# Mutations in an antibody Fv directed at a Marichromatium pilus assembly protein

The antibody covers a surface of strands and loops on a pilus assembly protein from Marichromatium. This surface includes a short loop with a proline between two serines, a hydrophobic patch of leucine and isoleucine, and a stretch near the C-terminus that carries acidic side chains. All structures and binding outcomes described here are computed, not measured.

Target sequence: MLVDDERRKFLRLNADTEANIKRLETDETLSVRLTDLSPSGCALVCESPLSPGERLEVSISSPSARIAPLVCSGHVVRVDRDGERQVIGVEFVSDAG

Starting design: VH: QVQLVQSGAEVKKPGESVKVSCKASGYTFTKYAMHWVRQAPGQGLEWMGWIIPYFDIAQYNEKFKGRVTITADKSTSTAYMELSSLRSEDTAVYYCARLGSRNDYWGQGTTVTVSS VL: DIQMTQSPSSLSASVGDRVTITCKASQNIYKLLAWYQQKPGKAPKLLISSANNLQSGVPSRFSGSGSGTDFTLTISSLQPEDFATYFCQQYSGSTYTFGQGTKVEIK

This is the structural model for those sequences.
């Protein structure tokens, strides 16, 4: 009987990963927690208030120090309050070429 | 220019597996996710899954859970989709695609025919 | 998983007609919706992202609207090259879902 565990080898990026954001209108940088990641965007937990539509640069470091961070540009599409913190949804923008 | 070139057509029997390749060029392969989308004859588009090569993270459509594996070889800039335990309803054109909010790029498609 | 229901499944129209295609999501997807065009024998092509963001090179007769669960693709004056199948697609979570498609045929 074969075990169907092979697809789990790619699940290394956990929720609660630290990331940095740069607010493009103000150049303010913040440390935030990354709670979800997909090709189209991410979910962040942030204590500073962000606004729907606000443009961001998101920088996500690899666990390996030898690999440069993955940097994605995007904008806020969702803001949900969770007590003193906000859950922020970001849609990424793909560059051509 | 961005190009996605897929492996050639395949004819399979029920119960077999198929592995389709997608060679990417014209961009930094690890920087963007690769999606797999299939289309059965006369039917709509069905998303199968994605991989983010930078993190080696993949996600799958629940419909295919247990049968689909998506991988990437960063050294060759090639993504792979393997579908096991094939059935006749798996007969389709299989596309790799780099999907995004500003531009999309699609492979030429790979026809997989499953017949008894 | 998020279900996407397109309507109509097909329609017949004449050149110059205004065509409206709708897409309904089973839960709030905000504006995280794309529209694709597919012609026979070809891969799909992105027309609109973020519900209403028209892609470069796509004619201005195409427009999108909506947020939340209800979305619309409009072709203000149908042209001969617009006879195709159109798909909506949600990308609001970790999984993606296409609608069933709408085939636009010549009347």
């Amino acid at each position: 009987m074969l075990v169907d565990d092979e697809r789990r080898k790619f699940l290394r990026l956990n929720a609660d990963t630290e990331a940095n954001i740069k607010r493009l209108e103000t150049d303010e940088t913040l440390s935030v927690r990354l709670t979800d990641l997909s090709p189209s965007g991410c979910a962040l937990v942030c204590e500073s208030p962000l606004s729907p539509g606000e443009r961001l640069e998101v920088s996500i470091s690899s666990p390996s120090a030898r690999i440069a961070p993955l940097v994605c540009s995007g904008h806020v599409v969702r803001v949900d309050r969770d007590g003193e913190r906000q859950v922020i949804g970001v849609e990424f923008v793909s560059d051509a070429g | 220019q961005v190009q996605l070139v897929q492996s050639g057509a395949e004819v399979k029997k029920p119960g077999e597996s198929v592995k389709v390749s997608c060679k990417a060029s014209g961009y930094t392969f690890t920087k963007y996710a690769m999606h797999w989308v299939r289309q059965a004859p006369g039917q709509g588009l069905e998303w199968m899954g994605w991989i983010i090569p930078y993190f080696d993270i993949a996600q799958y459509n629940e419909k295919f859970k247990g049968r689909v594996t998506i991988t990437a070889d960063k050294s060759t800039s090639t993504a792979y989709m393997e579908l096991s335990s094939l059935r006749s309803e798996d007969t389709a054109v299989y596309y790799c695609a780099r999907l995004g909010s500003r531009n999309d790029y699609w492979g030429q498609g790979t026809t997989v025919t499953v017949s008894s | 998983d998020i279900q996407m229901t397109q309507s109509p499944s097909s329609l017949s129209a004449s050149v110059g007609d205004r065509v409206t295609i709708t897409c309904k999501a089973s839960q709030n997807i905000y504006k995280l919706l794309a529209w694709y065009q597919q012609k026979p024998g070809k891969a799909p092509k992105l027309l609109i992202s973020s519900a209403n963001n028209l892609q470069s090179g796509v004619p201005s007769r195409f427009s999108g609207s909506g947020s939340g669960t209800d979305f619309t693709l409009t072709i203000s004056s149908l042209q001969p090259e617009d006879f195709a199948t159109y798909f909506c697609q949600q990308y609001s979570g970790s999984t993606y879902t296409f609608g069933q498609g709408t085939k636009v045929e010549i009347k």

Numbering is sequential along each chain and follows no antibody scheme. Antibody residues are labelled heavy or light, and all others belong to the target. Each design is made from, and compared with, the best one so far, called the parent.

(1) Heavy H35I, W50I and I52N together are strongly disfavored by the calculation. In the parent, heavy His35, Trp50 and Ile52 surround target Pro39, with the tryptophan also reaching Ser38 and the isoleucine Leu37 and Ser38. The mutant cannot be placed reliably on the target. Proline packs well against aromatic rings, so removing them and adding a polar asparagine probably dismantles its pocket, although the separate effects are unknown.

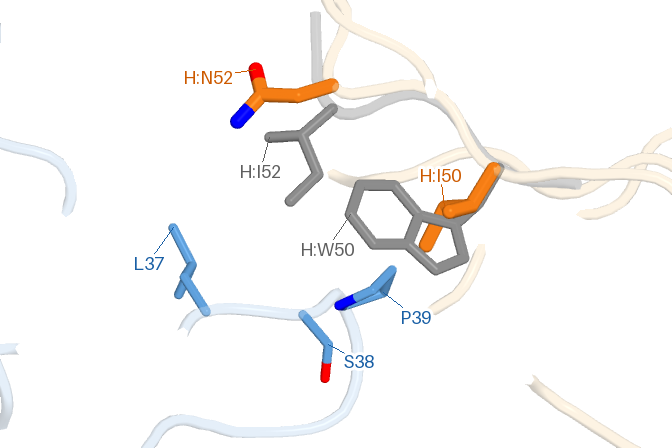
Heavy I52N and W50I, overlaid on the parent's pose near target Leu37, Ser38 and Pro39, with old side chains gray, new ones orange and target residues blue. Throughout, dashed lines are the polar contacts of just the one model drawn; the text follows the consensus of the predictions, so the two can differ.

(2) Heavy A58Y leaves predicted affinity about the same. Heavy Ala58, in CDR-H2, only grazes target Phe10 and Leu11. The larger tyrosine rests against Lys9, while heavy Phe55 loses its contact with target Leu13. The gain and loss may offset each other, and the parent is kept.

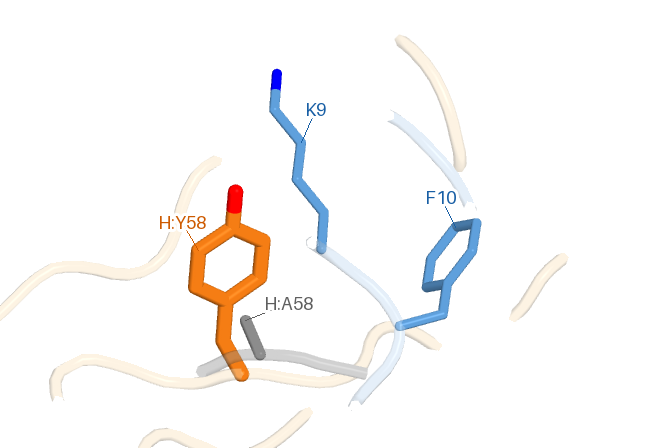
Heavy A58Y with target Lys9 and Phe10.

(3) Light L32F with light S50N is expected to reduce affinity sharply. In the parent, light Leu32 lies against target Val77 and Glu91, and light Ser50 hydrogen-bonds to that glutamate. No dependable binding mode emerges for the mutant. Both replacements are larger and may crowd Glu91, but either could be responsible.

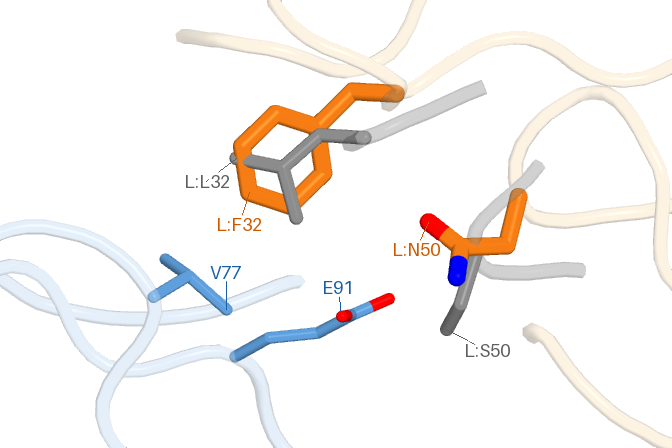
Light L32F and S50N with target Val77 and Glu91.

(4) For heavy Y32F, the calculation is essentially indifferent. Heavy Tyr32, in CDR-H1, makes marginal contact with target Asp95, and phenylalanine similarly skims Asp95 and Ala96. The hydroxyl appears to contribute little in this pose, and the tyrosine stays.

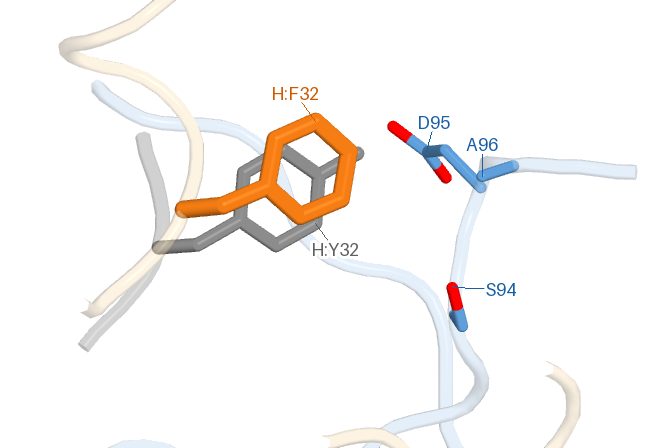
Heavy Y32F beside target Ser94, Asp95 and Ala96.

(5) Combining heavy W50I, R98F and S101N brings a large expected reduction in affinity. Heavy Trp50 covers target Ser38 and Pro39 in the parent, and heavy Ser101 hydrogen-bonds to the backbone of Phe92. Heavy Arg98 has no stable target contact, though it may support CDR-H3. The mutant's placement is uncertain. Loss of the broad tryptophan ring, shared with design 1, is a plausible but unisolated cause.

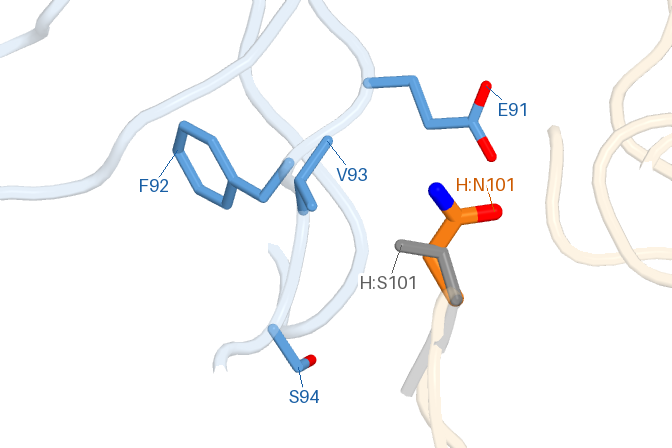
Heavy S101N, overlaid on the parent's pose, with target Glu91, Phe92, Val93 and Ser94.

(6) Heavy Y32R with heavy G100L is neither favored nor disfavored by the calculation. Arginine turns a glancing contact with target Asp95 into packing and a salt bridge. Heavy Leu100 brushes Ser40 where the glycine brushes Ser94, and heavy Phe55 gains contact with target Ser62. A salt bridge may do little more than repay the cost of removing water from its charges, which could explain the lack of benefit. Neither mutation is kept.

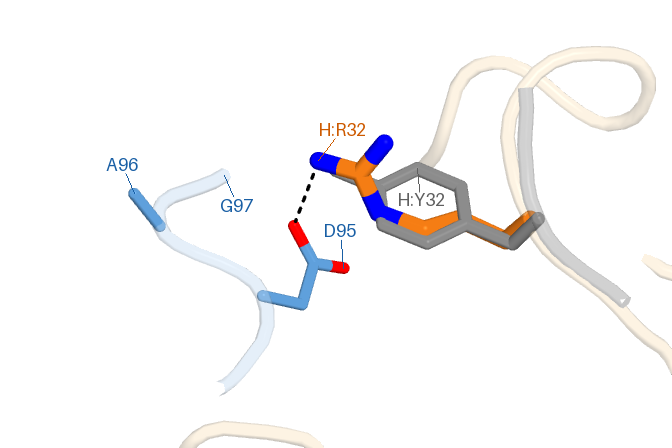
Heavy Y32R with target Asp95, Ala96 and Gly97.

(7) Light K31T is expected to enhance affinity, and this design becomes the parent. Neither lysine nor threonine at this CDR-L1 position touches the target consistently, so the contacts do not explain the gain. An indirect effect is possible, because the flanking light Tyr30 and Leu32 both lie in the interface.

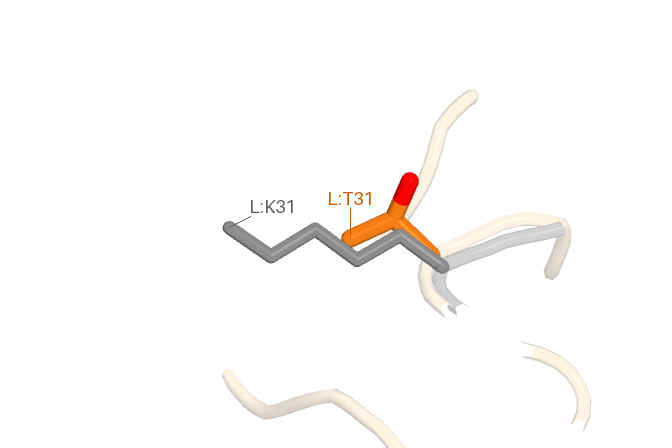
Light K31T, with no target residue near enough to be drawn.

(8) Heavy H35M and W50E with light Y30D are heavily disfavored by the calculation. The parent's heavy His35 and Trp50 enclose target Pro39, and light Tyr30 lies against target Arg78. The mutant yields no trustworthy complex. Aspartate could in principle pair with Arg78, but the set removes ring surfaces at both sites and puts a charge beside the nonpolar proline, which is probably a poor exchange.

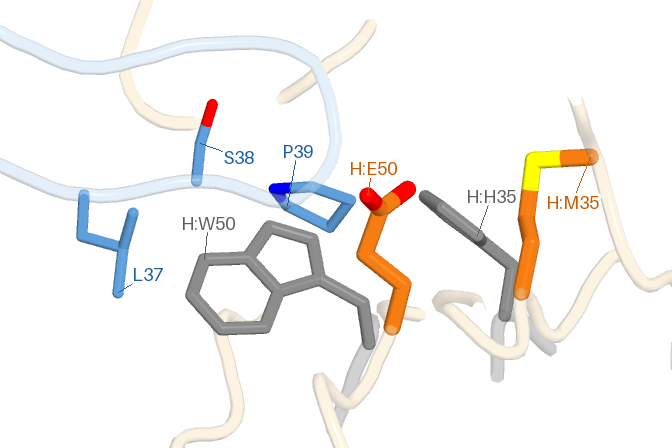
Heavy W50E and H35M, overlaid on the parent's pose, with target Leu37, Ser38 and Pro39.

(9) Light Y91R alone is expected to reduce affinity. Light Tyr91, in CDR-L3, packs against target Ser40 and Glu91, hydrogen-bonds to Glu91, and binds Ser40 through its own backbone. Arginine retains only the backbone bond and forms no salt bridge with the glutamate. The pose shifts: light Gly93 gains a backbone hydrogen bond to target Ser38 and light Tyr96 meets Pro39, but light Leu32 leaves Val77. This site seems to suit a ring bearing a hydroxyl better than a complementary charge.

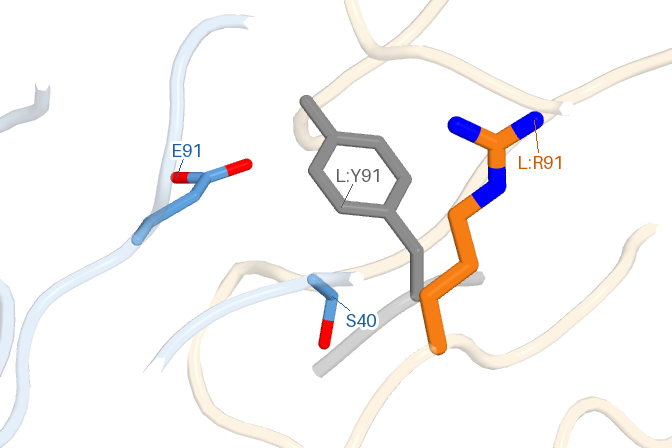
Light Y91R with target Ser40 and Glu91.

(10) With heavy I52V, heavy Y54F and light Y96N, expected affinity falls steeply. In the parent, heavy Ile52 touches target Leu37 and Pro39, and light Tyr96 hydrogen-bonds to Ser40. Heavy Tyr54 sits among target Ser62, Ile67, Pro69 and Leu70 and hydrogen-bonds to the Ala68 backbone. The mutant has no well-defined position on the target. Even the conservative heavy-chain changes remove packing surface and a hydroxyl, but their cost cannot be separated from that of shortening light Tyr96.

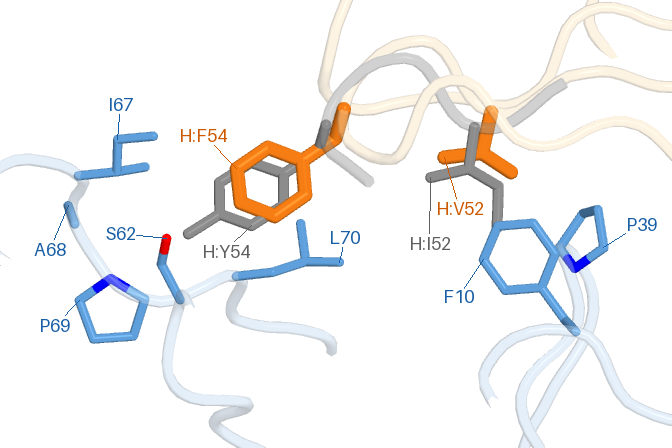
Heavy Y54F and I52V with target residues including Pro39, Ser62, Ile67, Ala68, Pro69 and Leu70.

(11) Heavy S101N with light S50I and Y91L is strongly disfavored by the calculation. The parent's heavy Ser101 hydrogen-bonds to the backbone of target Phe92 and Ser94, while light Ser50 and Tyr91 hydrogen-bond to Glu91. The mutant complex is too uncertain to interpret. Isoleucine and leucine side chains cannot donate hydrogen bonds, so a glutamate deprived of polar partners is one likely contributor.

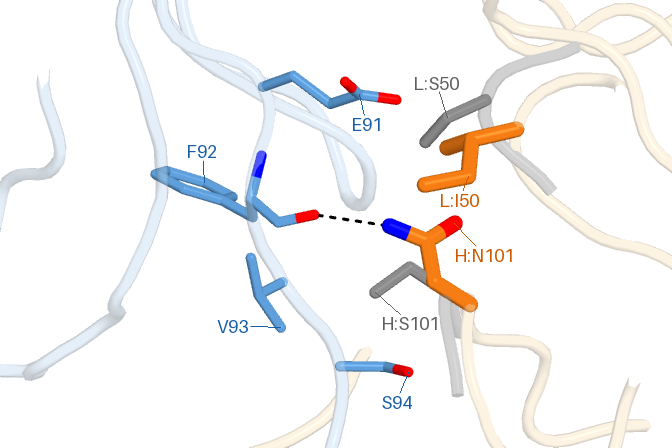
Heavy S101N and light S50I with target Glu91, Phe92, Val93 and Ser94.

(12) Heavy F55P, I57A and R102S are jointly expected to reduce affinity. Heavy Phe55 occupies the hydrophobic patch of target Leu37, Ile60 and Leu70, whereas proline, in a shifted pose, meets Phe10. Heavy position 57 trades a faint contact with Leu37 for packing against Leu11. Heavy Arg102 rests on Val93, but serine only skims Ser94 and Asp95. Heavy Ile52 also loses target Leu37, and heavy Tyr54 loses its packing against Ser62 and Leu70. Withdrawal of CDR-H2 from the patch probably accounts for much of the decline.

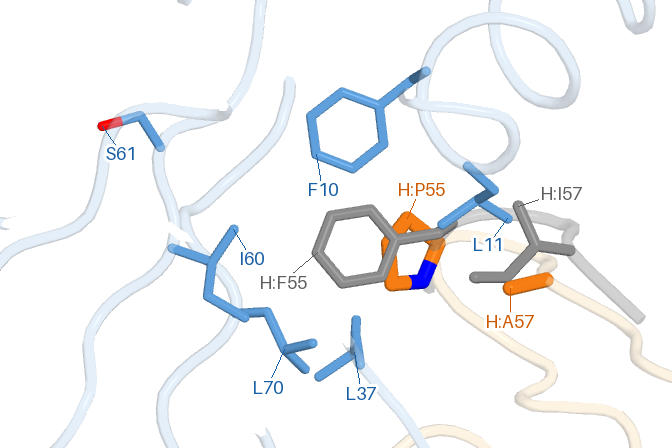
Heavy F55P and I57A with target residues including Phe10, Leu11, Leu37, Ile60 and Leu70.

(13) Heavy S101W with light L32M is favored by the calculation, and both pass into the new parent. Tryptophan gives up the serine's bonds to the target Phe92 and Ser94 backbone. In return it packs against Glu91 and Val93, hydrogen-bonds to Glu91, and binds Asp95 through its own backbone. Light Met32 keeps the leucine's contact with Glu91 but not Val77, and heavy Arg102 leaves Val93. Fuller engagement of the target's acidic stretch may underlie the gain, which cannot be assigned to either mutation alone.

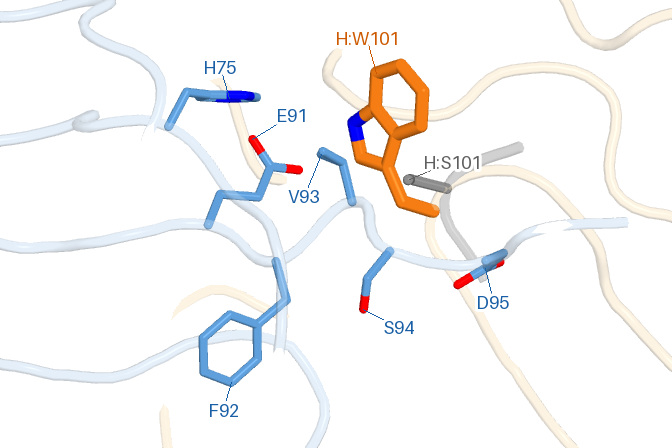
Heavy S101W with target His75 and the stretch from Glu91 to Asp95.

(14) Heavy I52M, W101S and R102S together are expected to enhance affinity, and this design replaces the parent. Methionine keeps the isoleucine's contacts with target Leu37 and Pro39 and extends to Ser38, Ala96 and Gly97. The tryptophan's interactions with Glu91 and Asp95 disappear, as does the arginine's packing against Asp95. Instead, the restored heavy Ser101 hydrogen-bonds to the backbone of target Phe92 and Val93, and heavy Ser101 and Ser102 both pair backbone to backbone with Val93.

The pose shifts and CDR-H1 engages the target's tail. Heavy Lys31 and Ala33 form backbone bonds with Gly97 and Asp95, respectively, and heavy Tyr32 packs against Ser94. Heavy His35 releases target Pro39, and light Tyr96 releases Ser40. Backbone pairing along the tail plausibly outweighs these losses. Heavy R102S also occurs in the disfavored design 12, so neither result shows its individual worth.

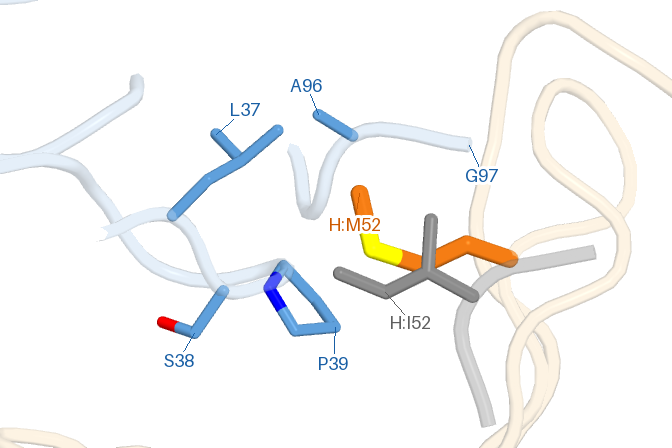
Heavy I52M with target Leu37, Ser38, Pro39, Ala96 and Gly97.

(15) Heavy W50Y with light Y91F and Y96G is disfavored by a wide margin in the calculation. Heavy Tyr50 keeps the tryptophan's contact with target Pro39 but loses Ser38. Light Phe91 preserves the packing and the backbone bond to Ser40, yet lacks the hydroxyl to bind Glu91. Glycine removes the hydrogen bond that light Tyr96 makes to target Asp95 in this parent. Heavy Phe55 gains contact with Gly97, but the loss of partners for both carboxylates probably matters more.

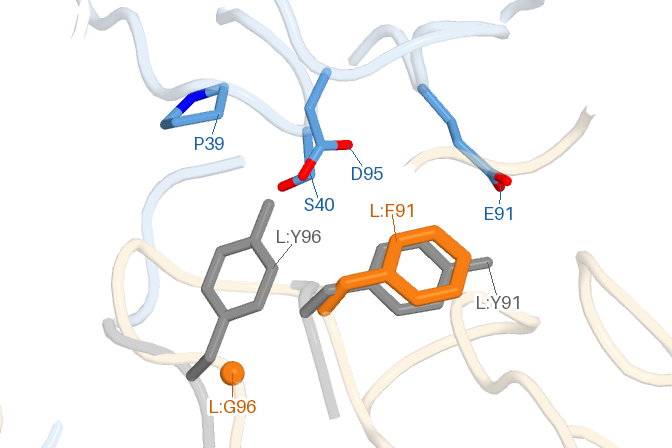
Light Y91F and Y96G with target Pro39, Ser40, Glu91 and Asp95.

(16) Heavy A33F with light Y96N is expected to reduce affinity greatly. Heavy Ala33 fits against target Pro39 and Asp95 and pairs with the backbone of Asp95 and Ala96. Phenylalanine touches Leu37, Ser38, Pro39 and Ala96 but loses that pairing, and light Asn96 fails to keep the tyrosine's bond to Asp95. As the pose shifts, heavy Lys31 meets target Leu70, and heavy Tyr32 moves from Ser94 to Asp95 and Ala96. Heavy His35 loses its hydrogen bond to Asp95, and heavy Met52 leaves Leu37. The new packing apparently cannot replace the polar network around Asp95.

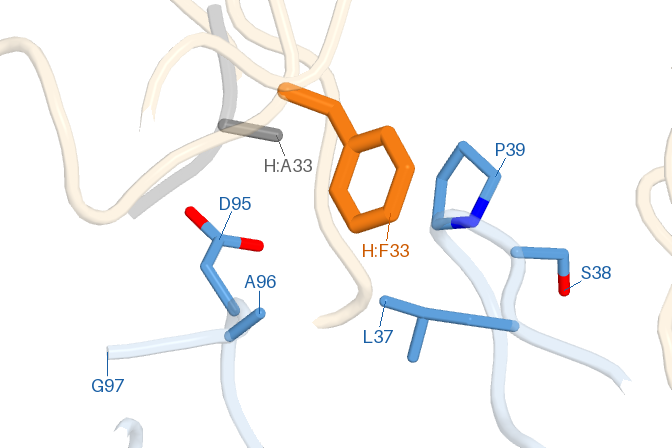
Heavy A33F with target Leu37 to Pro39 and Asp95 to Gly97.

Design 14 is the best overall. It carries heavy I52M and R102S with light K31T and L32M, and heavy position 101 is back to serine. The calculation strongly favors it over the starting design, and its interface is predicted with confidence.

Final design: VH: QVQLVQSGAEVKKPGESVKVSCKASGYTFTKYAMHWVRQAPGQGLEWMGWIMPYFDIAQYNEKFKGRVTITADKSTSTAYMELSSLRSEDTAVYYCARLGSSNDYWGQGTTVTVSS VL: DIQMTQSPSSLSASVGDRVTITCKASQNIYTMLAWYQQKPGKAPKLLISSANNLQSGVPSRFSGSGSGTDFTLTISSLQPEDFATYFCQQYSGSTYTFGQGTKVEIK

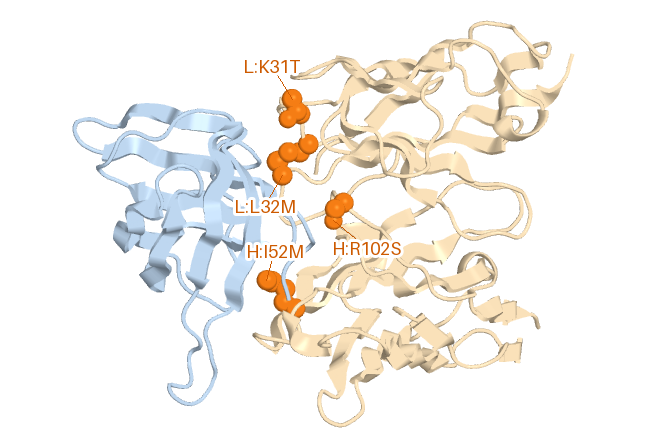
The whole final complex, with the target pale blue, the antibody pale orange and side chains that differ from the start as orange spheres.

Against this target, the predictions favor aromatic and hydrophobic side chains in CDR-H2. Heavy Trp50 covers target Ser38 and Pro39, and the flexible heavy Met52 spans from that loop to the tail. Heavy Tyr54 combines ring packing with hydrogen bonds to the backbone of Ser62, Ala68 and Leu70, while heavy Phe55 fills the patch of Leu13, Leu37, Ile60 and Leu70.

At the target's acidic residues, the predictions favor uncharged hydrogen-bond donors: light Ser50 and Tyr91 for Glu91, and heavy His35 and light Tyr96 for Asp95. Light Met32 adds packing at Ser40 and Glu91, and light Tyr30 at Arg78. The target's tail is held largely by backbone pairing with CDR-H1 and CDR-H3, where the favored design has small residues at heavy 33, 101 and 102, although tryptophan at heavy 101 is accommodated in a different pose. Threonine is preferred to lysine at light 31 despite making no steady contact.

The predictions disfavor designs that replace heavy Trp50, pull heavy Phe55 from its patch, add bulk at heavy 33, or remove the hydroxyl-bearing residues at light 50, 91 and 96. Of these, only light 91 is tested alone, so the rest are inferences from combined mutations. Placing arginine beside a target carboxylate brings no predicted gain in either design that tries it.